Researcher: The target is a GrpB family protein from Actinomycetes: MSLEVVAWSPDWAVRFEEVAEVLRGAVADIPGARVEHVGSTSVPGLAAKPILDIDVIVEREHVPEAVGALERVGYVHRGDLGVADREAFHAPDTAPRRHVYVCVAGTMNVRNHLAVRDVLRRDEGLREAYADVKRALADDPAMDMDVYLAGKSAVVQEVLRASGEFTDDELLAIHRLNDPSA
The starting design is a 67-residue minibinder: GELVLKHRGDKDDYGDDVIVIEIYLENDKGEQELVKIATEPFDDDVDDGFEAFFVMLFAIKILEARQ

A model of the two together, with the target as the first chain:
Amino acid sequence: MSLEVVAWSPDWAVRFEEVAEVLRGAVADIPGARVEHVGSTSVPGLAAKPILDIDVIVEREHVPEAVGALERVGYVHRGDLGVADREAFHAPDTAPRRHVYVCVAGTMNVRNHLAVRDVLRRDEGLREAYADVKRALADDPAMDMDVYLAGKSAVVQEVLRASGEFTDDELLAIHRLNDPSA
Amino acid sequence: GELVLKHRGDKDDYGDDVIVIEIYLENDKGEQELVKIATEPFDDDVDDGFEAFFVMLFAIKILEARQ
């Protein structure tokens, strides 16, 4: 059963910090390791399913050590599940429900996660536009992956452009994948 | 060859909604070879579209490397 999208709760920020304290402790000896709250629950005012998204970001050479560190605090390694530079984990409990990843610093996944979060945190207009598009797509009875990607393409482009983190070539490549006719 | 994207909804071992993304390379005879499969959370969150999108970017890079 899917959890419903609910209004943003400040409890999510509190629960993140509690989880992050454990994760930061586990990776404390790994140079440059960071623990970041990402996804919609990291954006005050943005409705979301109450499932936290958390990236443990390390340099590539430290991924095996970070995997071991998370295992020592009860996480079960799931592998990359087909997404390069990102290792997935099953959390040892559901308090809170959370998706936890070990991610390679500087890669496109991390750049994307942080850029989108930071833009949506600071730009109410884009945050509301993004939420409106998601609601409209969720209500569309014809929705599938192609419709979903195409329907979000314009607002995703605006968010990524506002981040200042992507080149025009990267933005064009992303746009073309969402709209093959472009 | 031509890229063919297929997807399906599923549940992971913990009951969470996921989308399974399969990418095939189709030859001139219509024969399809699976070249990439990925599983992403599908919870109508800001991340879901980006994750599926990056799986597609990865598949494109595989095809470019085969060229």
Where do they meet?

Modeller: Everything said here about structures and binding outcomes comes from computed predictions, not measurements. The binder's third strand runs along the target loop containing Leu81 and Gly82, and the acidic loop after that strand reaches target Ser40 and Lys49. The binder's first two strands touch target Met145, while its helix meets target Leu177.

Researcher: What does I37T+F58V do?

Modeller: Binder Ile37, on the third strand, grazes target Leu81 and Gly82, and Phe58, in the binder helix, has no consistent partner. Predicted binding is about the same, so the start remains the reference, the best design so far. The pose shifts, but neither replacement adds a contact.

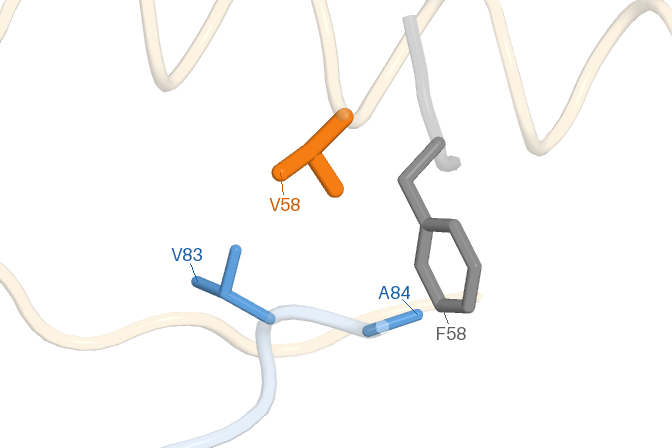
F58V near target Val83 and Ala84, with the old side chain gray, the new one orange and target residues blue. Only one of the repeated predictions is pictured each time, with dashes for its possible hydrogen bonds; the text counts only contacts that most of the models share.

Researcher: And I37K, at that lightly touching position?

Modeller: The calculation has no preference, and the reference stays. Lysine brushes the same target residues, while the pose moves and binder Lys36 stops resting on target Gly82.

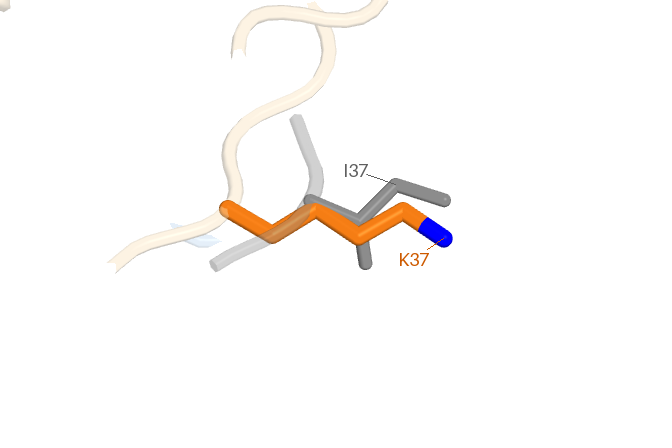
I37K, with no target residue near enough to draw.

Researcher: What about D13E?

Modeller: Binder Asp13 sits in a loop without a lasting target contact. The mutation is a predicted gain and becomes the reference. Glu13 forms a salt bridge with target Arg78, probably because its extra methylene extends the charge's reach. The pose also shifts: binder Phe42 meets target Met1, and binder Asp43 hydrogen-bonds to target His99, though it nears the like charge of target Asp53.

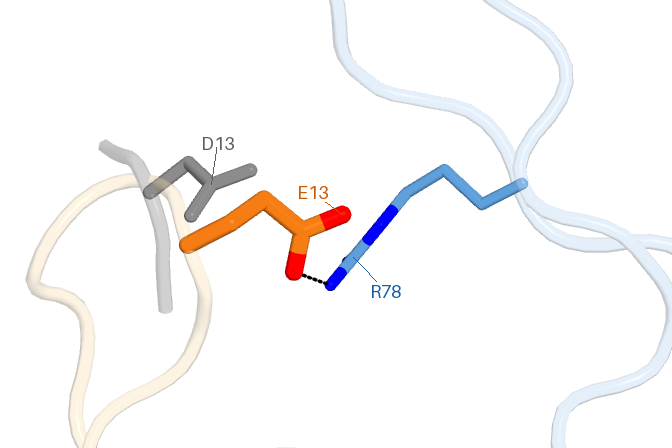
D13E beside target Arg78.

Researcher: How does E40V+D48L fare?

Modeller: Binder Glu40, on the third strand, forms a salt bridge with target Arg86. Asp48, in the binder helix, forms one with target Lys152 and hydrogen-bonds to target Tyr130. This variant is expected to be a much stronger binder and is the new reference. Val40 only skims target Val83 and Arg86, while Leu48 lies against target Leu149. Binder Ile19 and Phe42 also gain contact with that leucine, and binder Asp44 with target Leu3. A hydrophobic cluster may outweigh the lost polar bonds, but neither mutation can be credited alone.

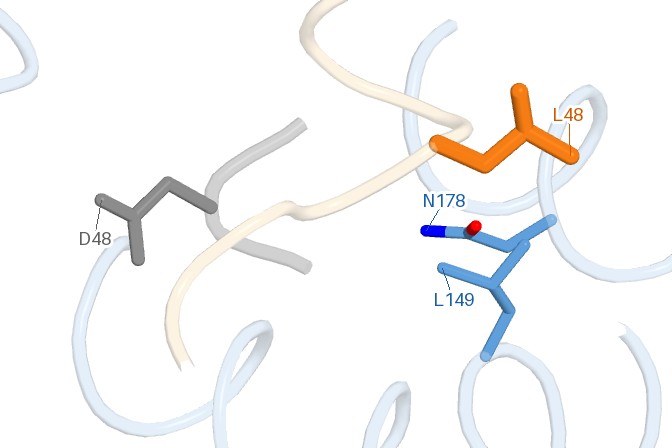
D48L near target Leu149 and Asn178, with the old binder laid onto the new pose.

Researcher: What does I37K do on this background?

Modeller: Binder Ile37 still grazes target Leu81 and Gly82. Predicted binding is again level, so the mutation is left out. Lysine keeps that faint contact, and binder Lys36 loses its hydrogen bond to the target Gly82 backbone at no evident cost.

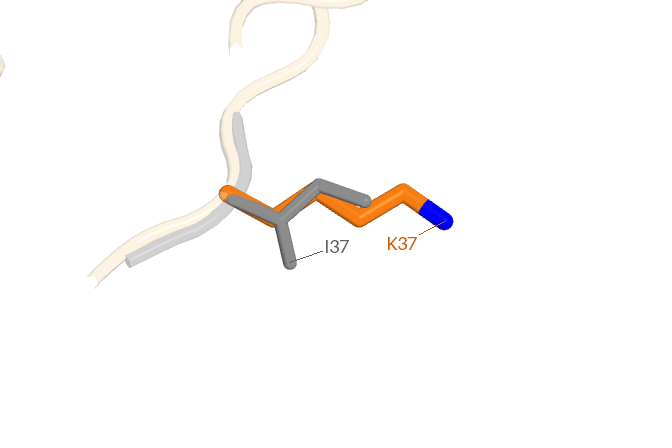
I37K, with no target residue within drawing distance.

Researcher: And next door, A38D?

Modeller: Binder Ala38 rests on target Gly82. The mutation is strongly disfavored by the calculation and is dropped. No reliable pose emerges, so there are no new contacts to describe. Plausibly, a larger, charged side chain cannot fit so close to the target loop.

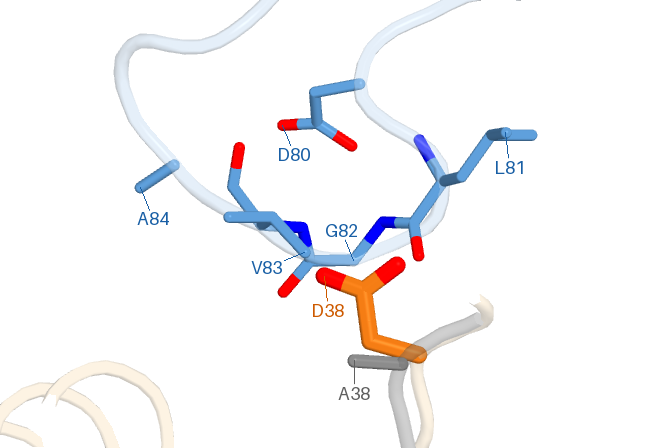
A38D laid onto the earlier design's pose, beside target Leu81, Gly82 and Val83.

Researcher: What happens with D12P+D44E?

Modeller: Binder Asp12, on the first strand, makes a salt bridge with target Arg78. Asp44, in the binder's acidic loop, makes one with target Lys134, hydrogen-bonds to the target Lys49 backbone, and uses its own backbone to bond with target Tyr130, Tyr148 and Lys152. The step is a large predicted loss, and the reference holds. The variant cannot be placed with confidence. Proline may distort the strand as well as removing a charge, or glutamate may be too long for that polar network.

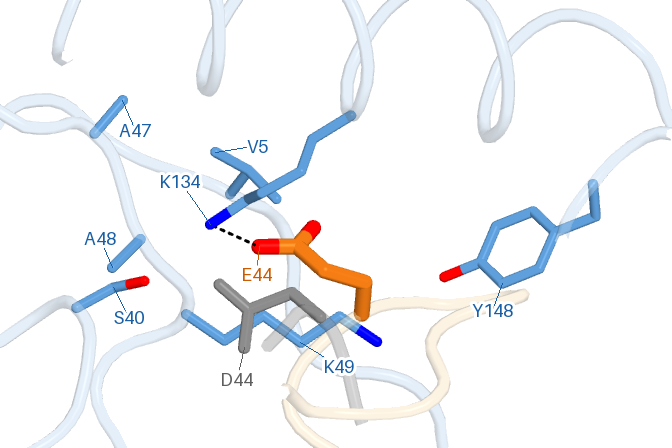
D44E among target Ser40, Lys49, Lys134 and Tyr148.

Researcher: What about T39I?

Modeller: Binder Thr39 shares a backbone-to-backbone hydrogen bond with target Leu81. The prediction is essentially unchanged, so threonine stays. Isoleucine preserves the bond, presumably because it needs no particular side chain, although binder Glu51 loses its salt bridge to target Arg86.

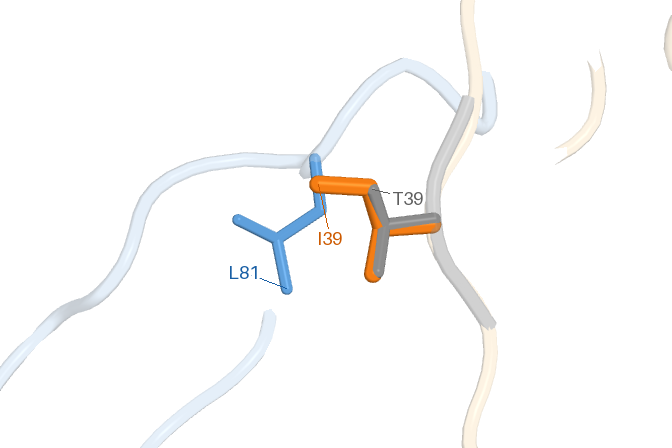
T39I beside target Leu81.

Researcher: And T39Y+F53K?

Modeller: Alongside that same threonine, this changes Phe53 in the binder helix, which nestles against target Met108, Glu170, Ala173, Ile174 and Leu177. The variant is expected to be a much weaker binder and is set aside. Tyr39 keeps the backbone bond and leans on target Leu81, but Lys53 barely reaches target Leu177, and binder Phe54 and Leu57 lose contacts too. Removing an aromatic ring from a largely hydrophobic patch is the likelier cause, though this step does not isolate it.

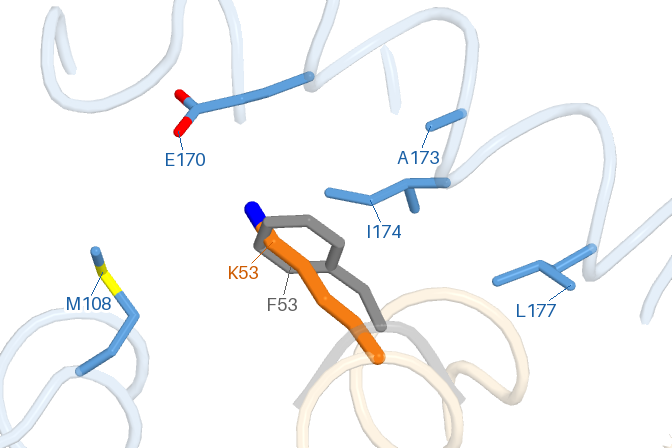
F53K with target Met108, Glu170, Ala173, Ile174 and Leu177.

Researcher: What does E13D+I19A give?

Modeller: Binder Glu13 pairs with target Arg78, and Ile19, on the binder's second strand, touches target Met145 and Leu149. The result is a predicted loss, so neither mutation is kept. Asp13 merely brushes the arginine and Ala19 the methionine, while binder Phe42 leaves target Leu149. Both shortened side chains may contribute, and the first reverses an earlier predicted gain.

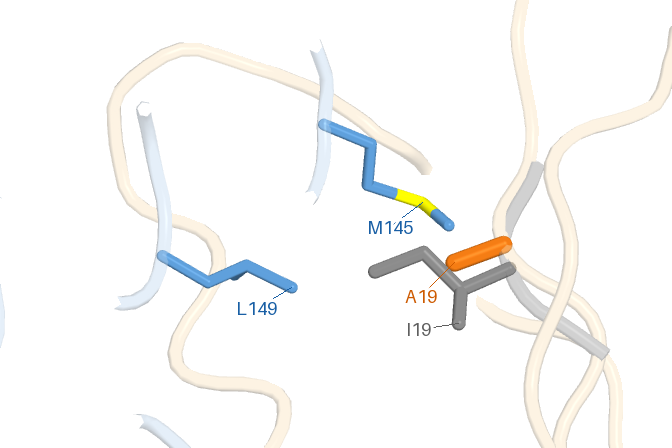
I19A near target Met145 and Leu149.

Researcher: How about I37R?

Modeller: Binder Ile37 has only its glancing contact with target Leu81 and Gly82. The calculation rates the variant about equal, leaving the reference in place. Arginine touches them just as lightly, suggesting that this side chain contributes little.

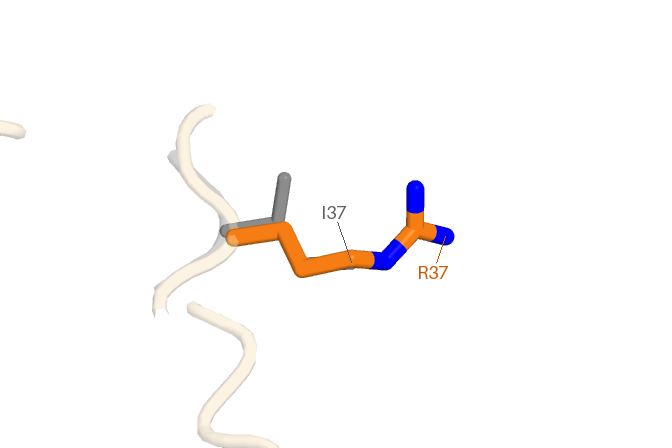
I37R, with no target residue close enough to show.

Researcher: And F54L+F58T?

Modeller: Both lie in the binder helix. Phe54 contacts target Val83, Met108 and Asn109, and Phe58 now rests on target Ala84. The pair is favored by the calculation and becomes the reference. Leu54 retains target Met108 and Asn109, Thr58 hardly touches target Ala84, and binder Asp43 gains contact with target His99. These contacts do not readily explain the gain, and the two mutations' shares are unknown.

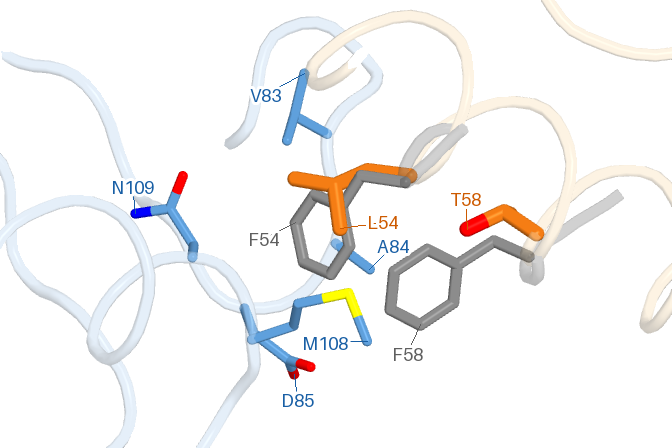
F54L+F58T near target Val83, Ala84, Met108 and Asn109.

Researcher: What about D12P+D44S?

Modeller: Binder Asp12 still pairs with target Arg78, and binder Asp44 holds its network around target Lys49 and Lys134. This is a large predicted loss and is discarded. Again there is no dependable pose. Serine lacks aspartate's charge, but both variants at binder position 44 also carry D12P, so the proline could account for either result.

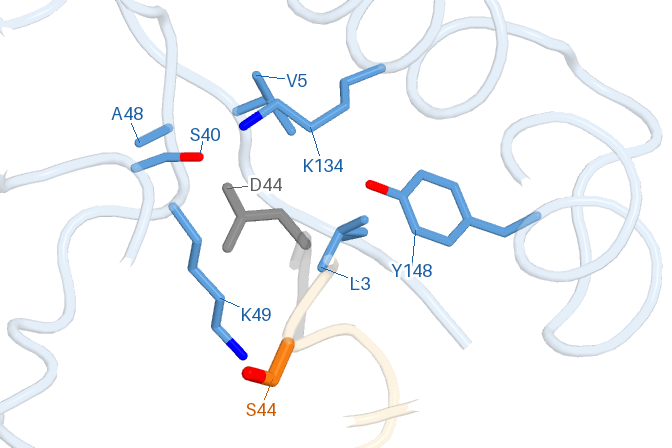
D44S laid onto the earlier design's pose, among target Leu3, Lys49, Lys134 and Tyr148.

Researcher: How does A38L fare?

Modeller: Binder Ala38 remains against target Gly82. Leucine is heavily disfavored by the calculation, so alanine stays. It touches target Gly82 and Val83, but binder Ile19 and Phe42 lose target Leu149, and binder Asp45 loses its backbone bond to target Lys152. Taken with A38D, this suggests that bulk, charged or not, unseats the binder.

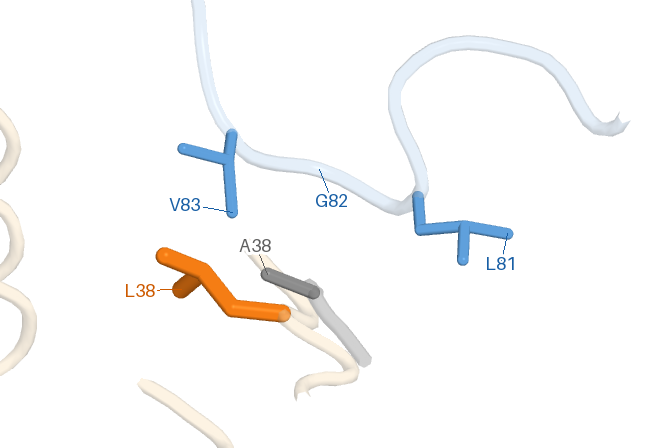
A38L beside target Leu81, Gly82 and Val83.

Researcher: And T39F?

Modeller: Binder Thr39 has its backbone bond to target Leu81. Predicted binding holds steady, as does the reference. Phenylalanine keeps the bond and lies against that leucine, as tyrosine did, which strengthens the suspicion that F53K caused the loss in T39Y+F53K.

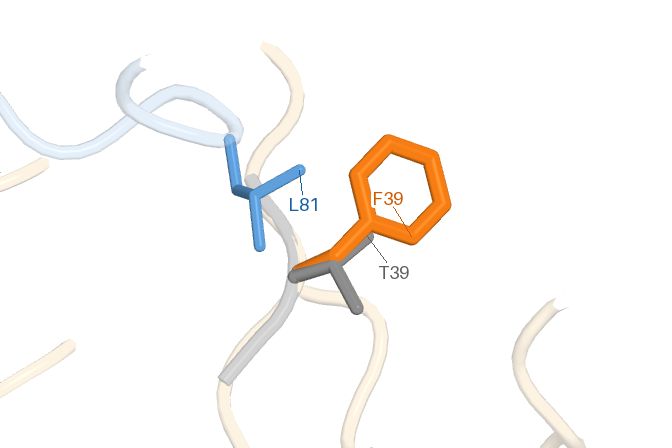
T39F next to target Leu81.

Researcher: What does P41M do?

Modeller: Binder Pro41, on the third strand, sits against target His99. There is no clear predicted change, so proline is retained. Methionine contacts the same histidine, perhaps explaining the tolerance, while binder Asp43 loses touch with it.

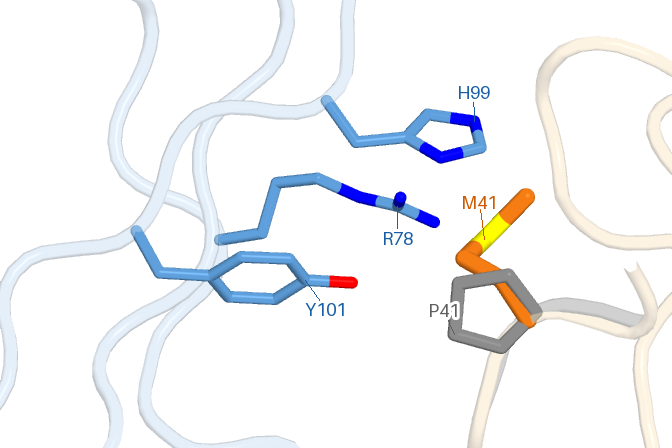
P41M with target Arg78, His99 and Tyr101.

Researcher: Which design ranks highest overall?

Modeller: The one carrying D13E+E40V+D48L+F54L+F58T, expected to be a much stronger binder than the start: GELVLKHRGDKDEYGDDVIVIEIYLENDKGEQELVKIATVPFDDDVDLGFEAFLVMLTAIKILEARQ

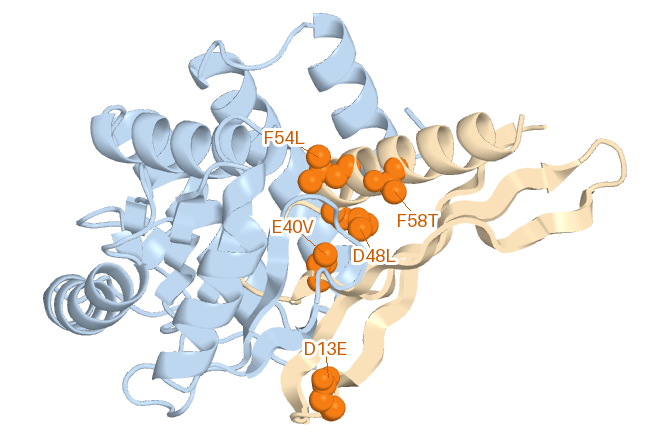
The final complex, with the target pale blue, the binder pale orange and side chains that differ from the start as orange spheres.

Researcher: So what does this target want from a binder?

Modeller: The predictions favor glutamate at binder position 13, long enough to reach target Arg78, and a small residue, alanine, at 38 against target Gly82. They favor binder Val40 with Leu48, the latter joining Ile19 and Phe42 around target Leu149, and binder Leu54 with Thr58. On evidence from paired mutations only, they also favor keeping binder Ile19, the aromatic Phe53 against target Met108 and Ile174, and Asp12 and Asp44 opposite target Arg78 and Lys134.

Binder positions 37, 39 and 41 tolerate the single mutations tried, with 39 bonding through its backbone. The predictions argue against bulk at 38 and, less certainly, against proline at 12, lysine at 53 or a shortened side chain at 19.